# Side-chain substitutions in a minibinder against a Ranoidea pentraxin

An exposed tyrosine marks the binding site on the target, a pentraxin family member from Ranoidea. It lies on a strand, among leucines and isoleucines, with charged residues nearby and loops on the flanks. All structures and binding effects described here are computed predictions, plausible but unmeasured.

Target sequence: MELCVLMFLMVILASWAQEDLEGKVFIFPRERSSDHVILKPTITKPLQKVSICLNVYSDLSRTYSPFSLATTEKSPAFIFYSISLNLWSIAVNGILEYIKTDTDSLNWRHICVTWDSDTGVVQFWANGKLYPRKVLSKGSSINGITSIVLGQVHNNLGEIMTSSYSFFGEISDVHMWDVVLTPRDVQKVISGDRYGNVISWKSLVYEMIGEVLLQPKLQCKSGGSVSSVCIPCY

Starting binder: GLTYKQVRDLFVEFYLEGMTPEEIKEELLEEAEESDDDDDDDVVDFDGPNSEFDKVFDHLSFFFFDGGFDPEDYRRQ

Backbone model:
């Protein structure tokens, strides 16, 4: 009994330890599955401003959601979808908008999504480019976060569900802030010089569910300053 | 054709009238054929199998029918 209790406690503590995932990616290896990653944020207050950035790499042509956040008040409360190769959507507290983008080839994409309750302004950034801003959910807040998930969505009861929008591919460098990033901040995030204060890849608290893998990032960008120092990729 | 905003707003209108997803889809297709907004860059592509419209419609159907969001919020934003 005492040995089993100690082993159980060690597993529980290891599951919630902060971990630096620099140079790593999550691989979601199955096209239609329950695979996901649960994230634990550091916040204890309602959010009037939110920024979330991540890298995503997928050959999916169908709709998927890389990121979903639920609160006690709304589920999902903050979510974005890749609808097609040149169309994204974002919903904040149940109000949805579409953002038409350039058509991208198969490549890693750096995505930042921001929202400011004071104005309702949403910013959508892809590969350092800001697309036309949208306005939604002015005056609301992201309050009472209960669940944050990569690679799946939440239902209206706050539960993570297996859906037709499950992600297949790779996700890395997930960061979240309680402020709206400036354009300079977005560039610093892309170059690896800025970290989230709500969620940070450098100190991530997470749980992998299903067959998700954590592996070294192998694709390196050449040219720009960030890609020229991709030493961990062999 | 219809813009992304028009598709969303009409979807919400038909949903509030109590229409099924199938009825909404047929009404949206009919509205798109009657619309003269074809020269707008924000127009949804309705052409071909597995069209952009099919993806947008399936997403809206999931969002409202499975998501439980309050369509009245769209009238007030």
């Amino acid at each position: 009994m005492e040995l089993c209790v100690l082993m159980f406690l060690m597993v529980i503590l290891a599951s919630w330890a902060q971990e630096d995932l620099e140079g790593k990616v999550f691989i979601f290896p199955r096209e239609r599955s329950s695979d996901h990653v649960i994230l634990k944020p550091t916040i204890t207050k309602p959010l009037q401003k939110v920024s979330i950035c991540l890298n995503v790499y997928s050959d999916l042509s169908r709709t998927y959601s890389p990121f979903s956040l639920a609160t006690t008040e709304k589920s999902p409360a903050f979510i974005f979808y890749s609808i097609s190769l040149n169309l994204w959507s974002i919903a904040v507290n149940g109000i949805l908008e579409y953002i038409k983008t350039d058509t991208d080839s198969l490549n890693w994409r750096h995505i930042c999504v921001t929202w400011d309750s004071d104005t309702g302004v949403v910013q959508f950034w892809a590969n350092g480019k800001l697309y036309p801003r949208k306005v939604l959910s002015k005056g609301s807040s992201i309050n009472g976060i209960t669940s944050i998930v990569l690679g799946q969505v939440h239902n209206n009861l706050g539960e993570i569900m297996t859906s037709s929008y499950s992600f297949f591919g790779e996700i890395s460098d997930v960061h979240m802030w309680d402020v709206v990033l400036t354009p300079r901040d977005v560039q610093k995030v892309i170059s690896g010089d800025r970290y989230g204060n709500v969620i940070s890849w450098k100190s991530l608290v997470y749980e992998m569910i299903g067959e998700v893998l954590l592996q070294p990032k192998l694709q390196c960008k050449s040219g720009g300053s960030v890609s020229s120092v991709c030493i961990p990729c062999y | 054709g219809l813009t992304y905003k028009q598709v969303r707003d009409l979807f919400v209108e038909f949903y509030l009238e109590g229409m099924t997803p199938e009825e909404i889809k047929e009404e949206l297709l009919e509205e798109a054929e009657e619309s003269d907004d074809d020269d707008d860059d924000d127009v949804v592509d309705f052409d071909g199998p597995n069209s952009e419209f099919d993806k947008v419609f399936d997403h809206l159907s999931f969002f409202f029918f499975d998501g439980g969001f309050d369509p009245e919020d769209y009238r007030r934003q």

That tyrosine is target Y98. The 77-residue binder meets it with Y4 from helix 1 and with V56, H59 and L60 from helix 3. Each variant is compared with the template, the best design up to that point, which changes only where stated.

## 1. R8N/V43D

The predicted effect of R8N/V43D is weaker binding. In helix 1, R8 forms a salt bridge with target E97 and a hydrogen bond to the backbone of target L96. The short, neutral asparagine makes neither. Binder loop position 43 only grazes target K100 as valine or aspartate, so the loss of the arginine is the likelier cause.

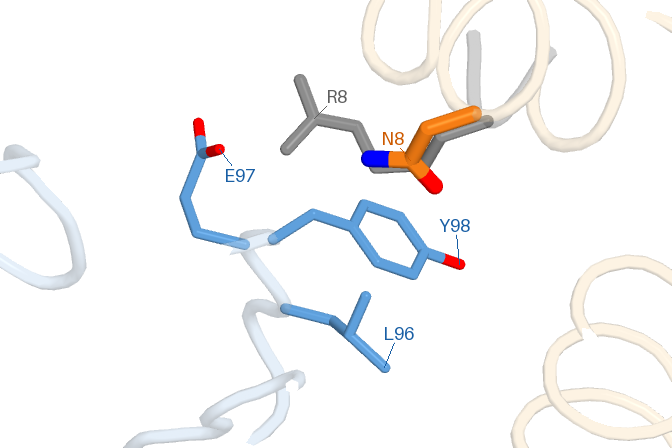
R8N near target L96, E97 and Y98, with the old side chain gray, the new one orange and target residues blue. Each close-up shows one of several predicted models, with close polar atoms joined by dashes; only those that persist from model to model count as bonds in the text.

## 2. S61V/D73A

If S61V/D73A is introduced, binding is predicted to improve, and this variant becomes the template. Binder position 61, in helix 3, has no stable contact either way, while position 73, in helix 4, still rests on target I95. Alanine may suit that nonpolar neighbor better than a carboxylate, though neither substitution is tested alone. Binder D70 gains contacts with target K74 and G94, while binder Y74 loosens its hold on target I95 and L96.

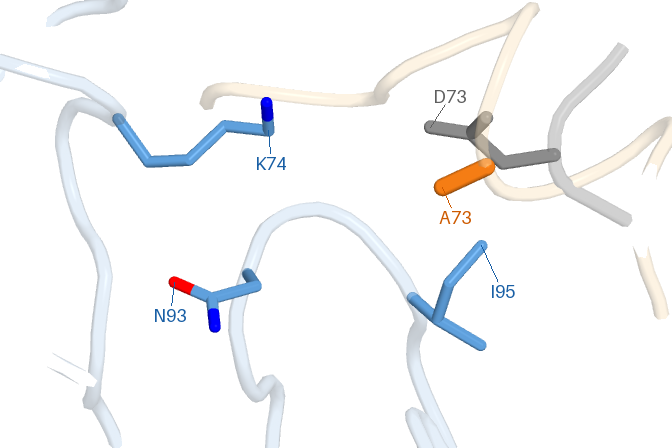
D73A with target K74, N93 and I95.

## 3. Y74V

The Y74V variant is expected to bind less tightly than the template. Both side chains only brush target I95, so direct contacts explain little. Binder D70, however, loses its salt bridge to target K74. The ring may help position this region, and β-branched valine is generally a poor helix former.

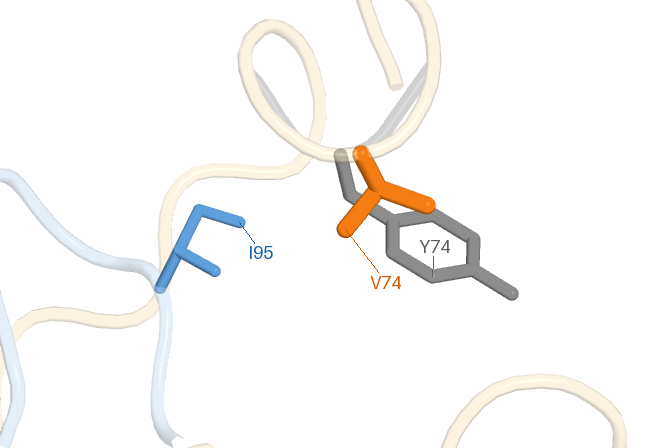
Y74V beside target I95.

## 4. Y4F

The predicted effect of Y4F on binding is neutral. Phenylalanine lies against target L87, Y98 and K100 just as tyrosine does, suggesting that the ring matters more here than the hydroxyl.

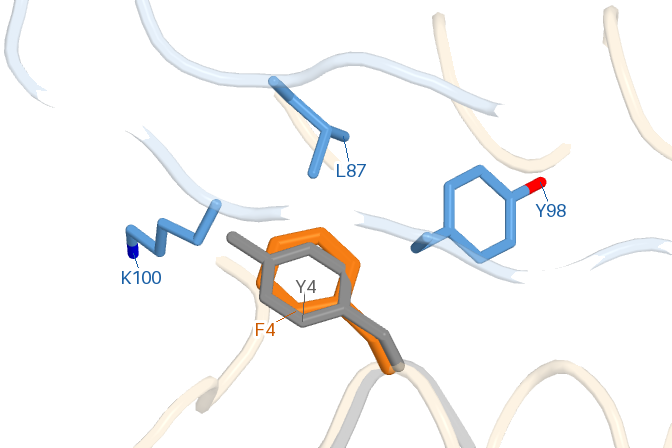
Y4F with target L87, Y98 and K100.

## 5. Y74F

Y74F is expected to leave binding neither stronger nor weaker. The light contact with target I95 persists. Taken with the valine result, this suggests that binder position 74 benefits from an aromatic ring, with or without a hydroxyl.

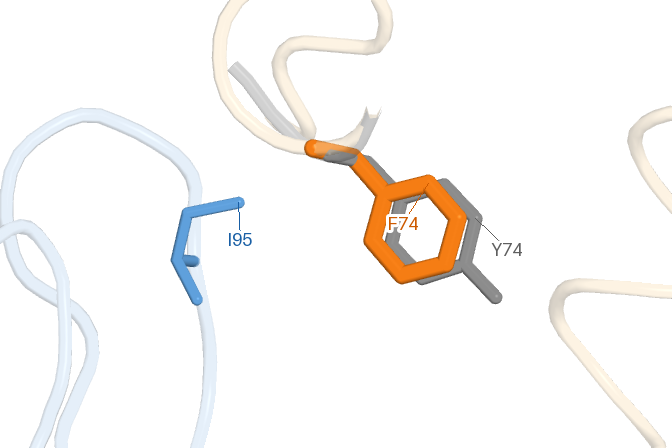
Y74F beside target I95.

## 6. K55F/D70Y

With K55F/D70Y, the computed verdict is a large impairment of binding. In helix 3, K55 donates a hydrogen bond to the backbone of target S61, whereas phenylalanine simply leans on target S84. In the binder loop, Y70 still touches target K74 but lacks the aspartate's salt bridge to it and the backbone hydrogen bond with target G94. Either loss of polar anchoring could be responsible.

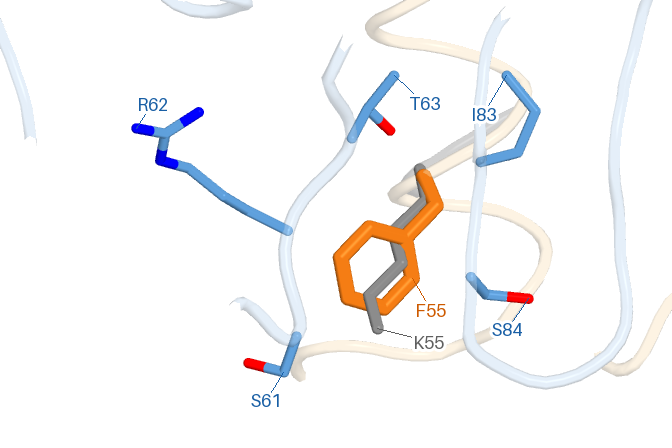
K55F with target S61, R62, T63, I83 and S84.

## 7. R8D

The R8D variant is modelled to bind less tightly than the template. Aspartate finds a hydrogen bond to target Y98 but gives up the links to target L96 and E97. This single substitution shows that the arginine matters, probably because its length and positive charge let it reach both.

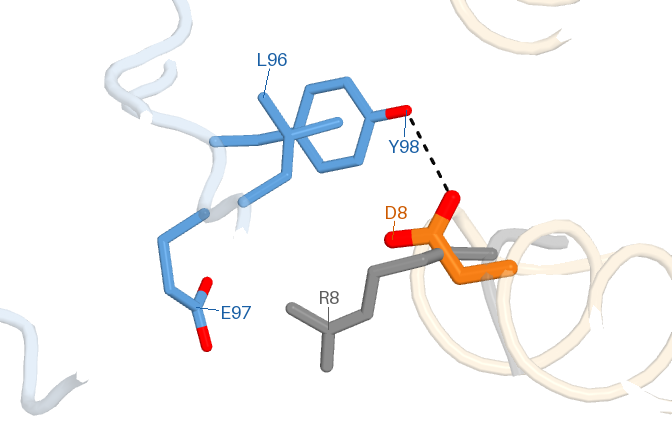
R8D with target L96, E97 and Y98.

## 8. D58E/G67L

The expected effect of D58E/G67L on binding is positive, and both substitutions enter the template. At the end of helix 3, glycine scarcely reaches target P76, while leucine packs against both P76 and N155. E58 loses the backbone hydrogen bond that D58 makes to target Y165. The added nonpolar surface, together with new packing of binder F69 on target P76 and G94, is a plausible source of the gain, although the pair is not separated.

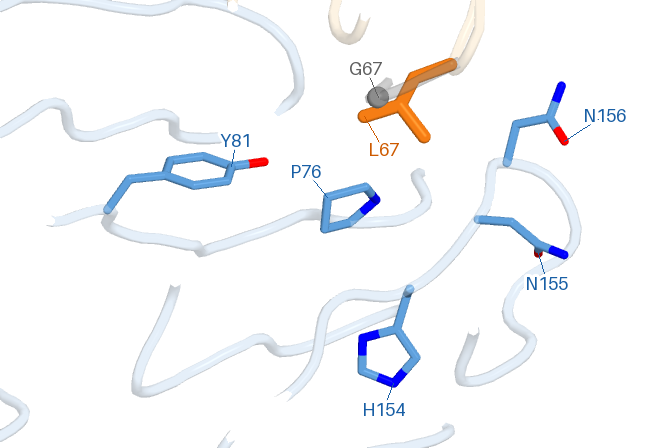
G67L with target P76, Y81 and H154 to N156.

## 9. L67R/F69Y

L67R/F69Y is predicted to make binding much weaker. R67 keeps target P76, trades N155 for M161 and forms a backbone hydrogen bond with N156. Binder loop residue Y69 hydrogen-bonds to the backbone of target G94 but leaves P76. The contacts do not readily explain so large a loss, though burying polar groups may be costly here.

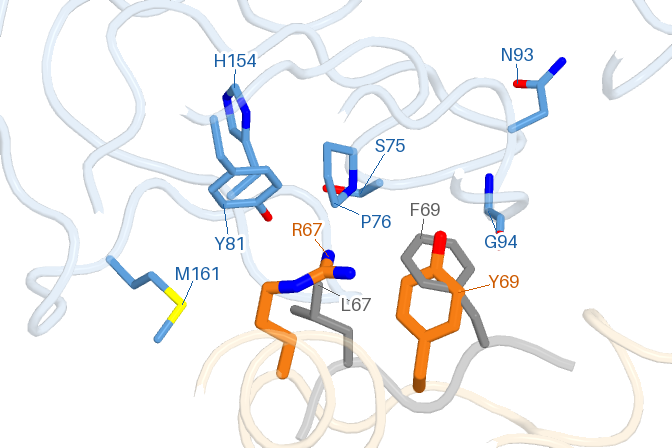
L67R/F69Y with target residues including P76, G94 and M161.

## 10. L60I/L67W

If L60I/L67W is introduced, binding is predicted to suffer greatly. I60 sits more closely on target Y98 than leucine does. W67 retains the leucine's partners, spreads onto target I79, Y81 and V153, and hydrogen-bonds to the H154 backbone. Yet binder F62 loses target M161, and binder Y74 loses a hydrogen bond to target G94. The bulky indole may displace its neighbors, or isoleucine may disturb helix 3.

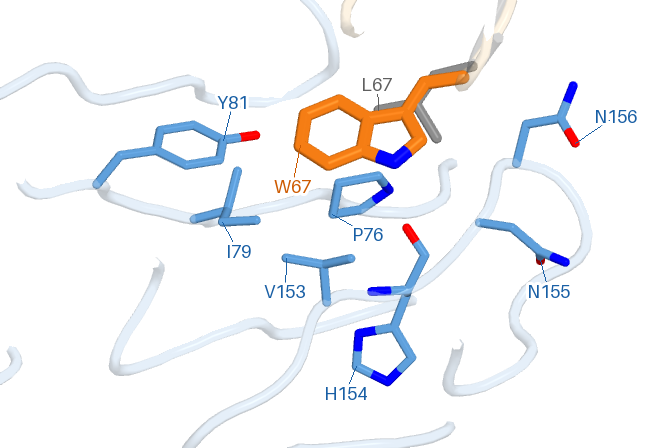
L67W with target residues including P76, I79, Y81 and V153.

## 11. L67Y/F69L

The L67Y/F69L variant is expected to bind far less tightly than the template. Y67 shifts from target P76 toward V153 and M161, while L69 withdraws from P76 and hardly meets G94. Neither binder residue now covers the proline, which may contribute to the loss.

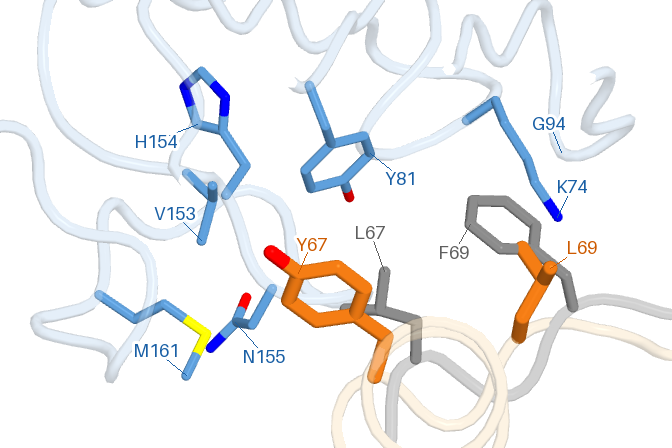
L67Y/F69L with target residues including G94, V153, N155 and M161.

## 12. E52L/F63G

The modelled effect of E52L/F63G on binding is negative. E52 lies against target L87, which leucine only skims. Glycine abandons the contacts of F63 with target A91, G94 and L96, and binder V56 slips off target Y98. Glycine may also destabilize helix 3, but the two substitutions cannot be disentangled.

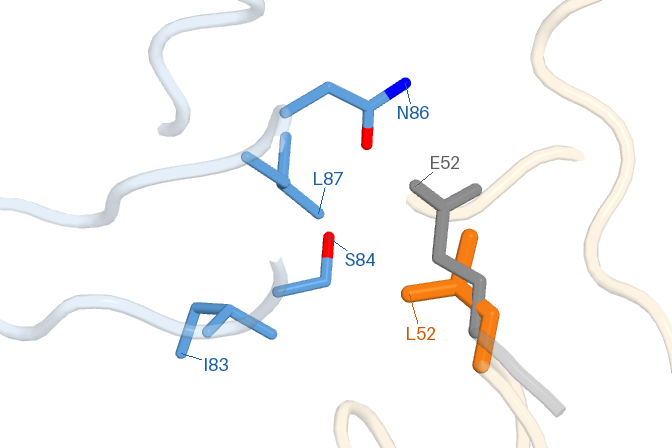
E52L with target I83, S84, N86 and L87.

## 13. F63N

The predicted effect of F63N is stronger binding, and the substitution is carried into the template. Asparagine keeps only target L96 among the phenylalanine's partners. Binder F69 moves from target P76 onto A91 and L96, and binder L60 settles on target Y98. A smaller side chain apparently lets its neighbors pack better, perhaps without the cost to the helix that glycine brings.

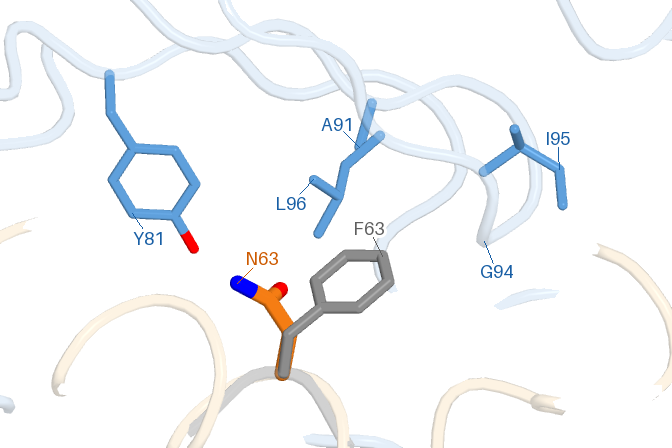
F63N with target Y81, A91 and G94 to L96.

## 14. E52M/F62L

With E52M/F62L, the predicted verdict is impaired binding. Methionine preserves the contact with target L87. In helix 3, F62 spans target V153, M161 and Y165, whereas leucine keeps only Y165 and turns toward Y81. The uncovered hydrophobic patch is the likelier cause, though the glutamate may also matter.

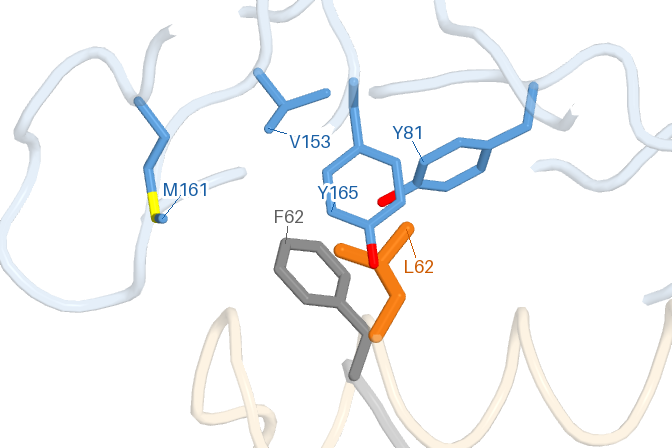
F62L with target Y81, V153, M161 and Y165.

## 15. R8P/L67Y

The R8P/L67Y variant is computed to bind far less tightly than the template. Proline touches target Y98 but forfeits the arginine's bonds to L96 and E97, and it may distort helix 1. Y67 again leaves target P76 for M161, while binder F62 loses target V153 and M161, suggesting that the two rings compete for space.

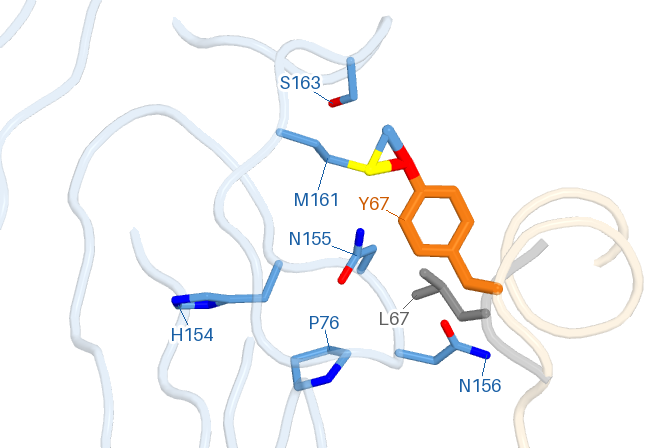
L67Y with target residues including P76, N155 and M161.

## 16. R8Q/D41E

The predicted effect of R8Q/D41E on binding is negative. Glutamine retains the hydrogen bond to the target L96 backbone but cannot form the salt bridge with E97. Binder loop residue E41 gains a backbone hydrogen bond to target K100, which D41 lacks in this template. That seems not to compensate, again pointing to the charge at binder position 8.

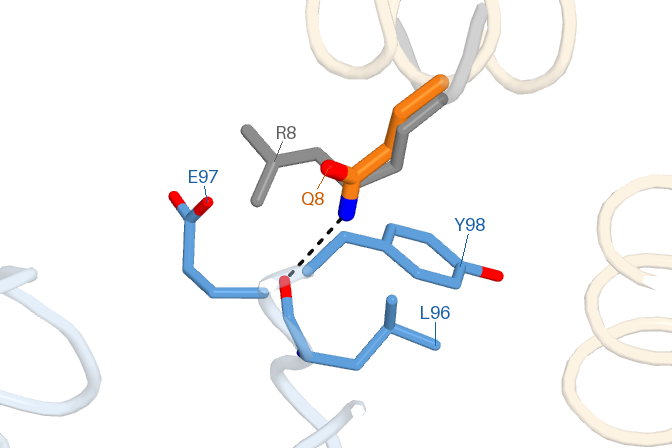
R8Q with target L96, E97 and Y98.

## 17. D41N/V43L

D41N/V43L is expected to leave binding about as it is. Binder position 41 has no lasting contact in either form, and position 43 remains at the fringe of target K100. This acidic loop appears tolerant of conservative changes.

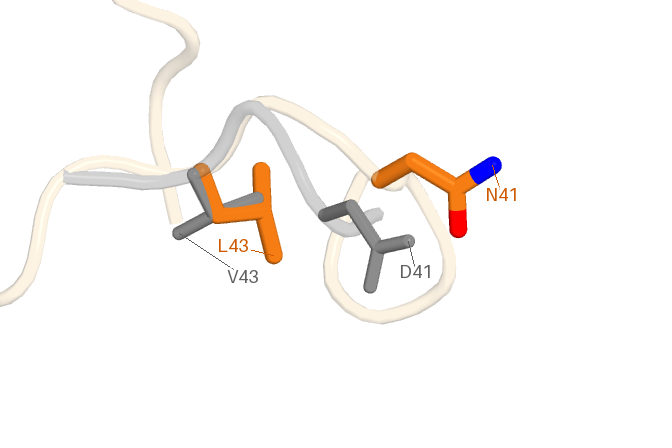
V43L and D41N, with no target residue close enough to be drawn.

## 18. L60K/Q77E

If L60K/Q77E is introduced, binding is expected to be impaired. Lysine largely gives up the packing of L60 on target L96 and Y98, and glutamate at the binder's C-terminus releases target I95. Binder R8 also loses its hold on target L96. Both substitutions put charge beside nonpolar surface, which probably accounts for the decline.

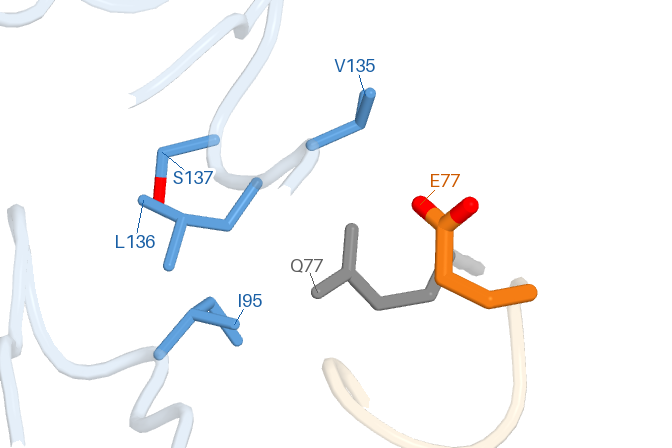
Q77E with target I95, V135, L136 and S137.

## What the target asks of a binder

The best design overall carries D58E/S61V/F63N/G67L/D73A and is predicted, with a confidently modelled interface, to bind far better than the starting design.

Final binder: GLTYKQVRDLFVEFYLEGMTPEEIKEELLEEAEESDDDDDDDVVDFDGPNSEFDKVFEHLVFNFFDLGFDPEAYRRQ

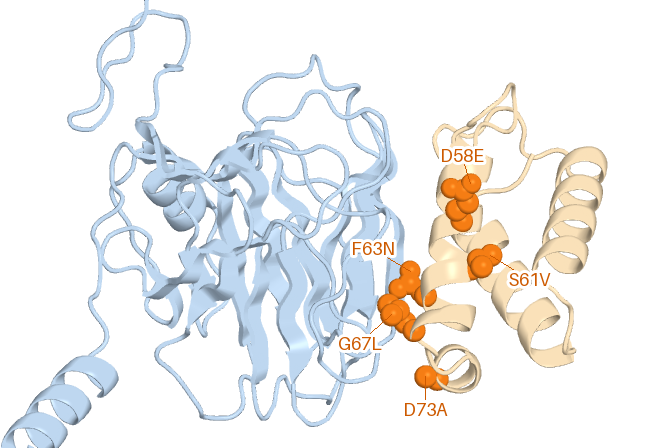
The final complex, with the target pale blue, the binder pale orange and side chains that differ from the start as orange spheres.

The predictions favor covering the target surface around L87, L96 and Y98 with an aromatic ring at binder position 4, aliphatic residues at 56 and 60, and H59, which hydrogen-bonds to target Y98. Arginine at binder position 8, paired with target E97, is the best-supported polar anchor. Binder K55 and D70 also seem worth keeping, though they are only changed together.

Toward the target loops, the predictions favor binder F62 over target V153, M161 and Y165, and binder L67 against target P76 and N155. The modest asparagine at binder position 63 appears to leave room for F69 on target A91 and L96. Near target I95, they favor an aromatic ring at binder position 74 and possibly uncharged residues at 73 and 77.

They argue against removing the positive charge at binder position 8 or placing charge at 60. Larger residues at 67 also fare badly, though always alongside a second substitution. Additional contacts are no guarantee of improvement, since a side chain must leave its neighbors room to make their own.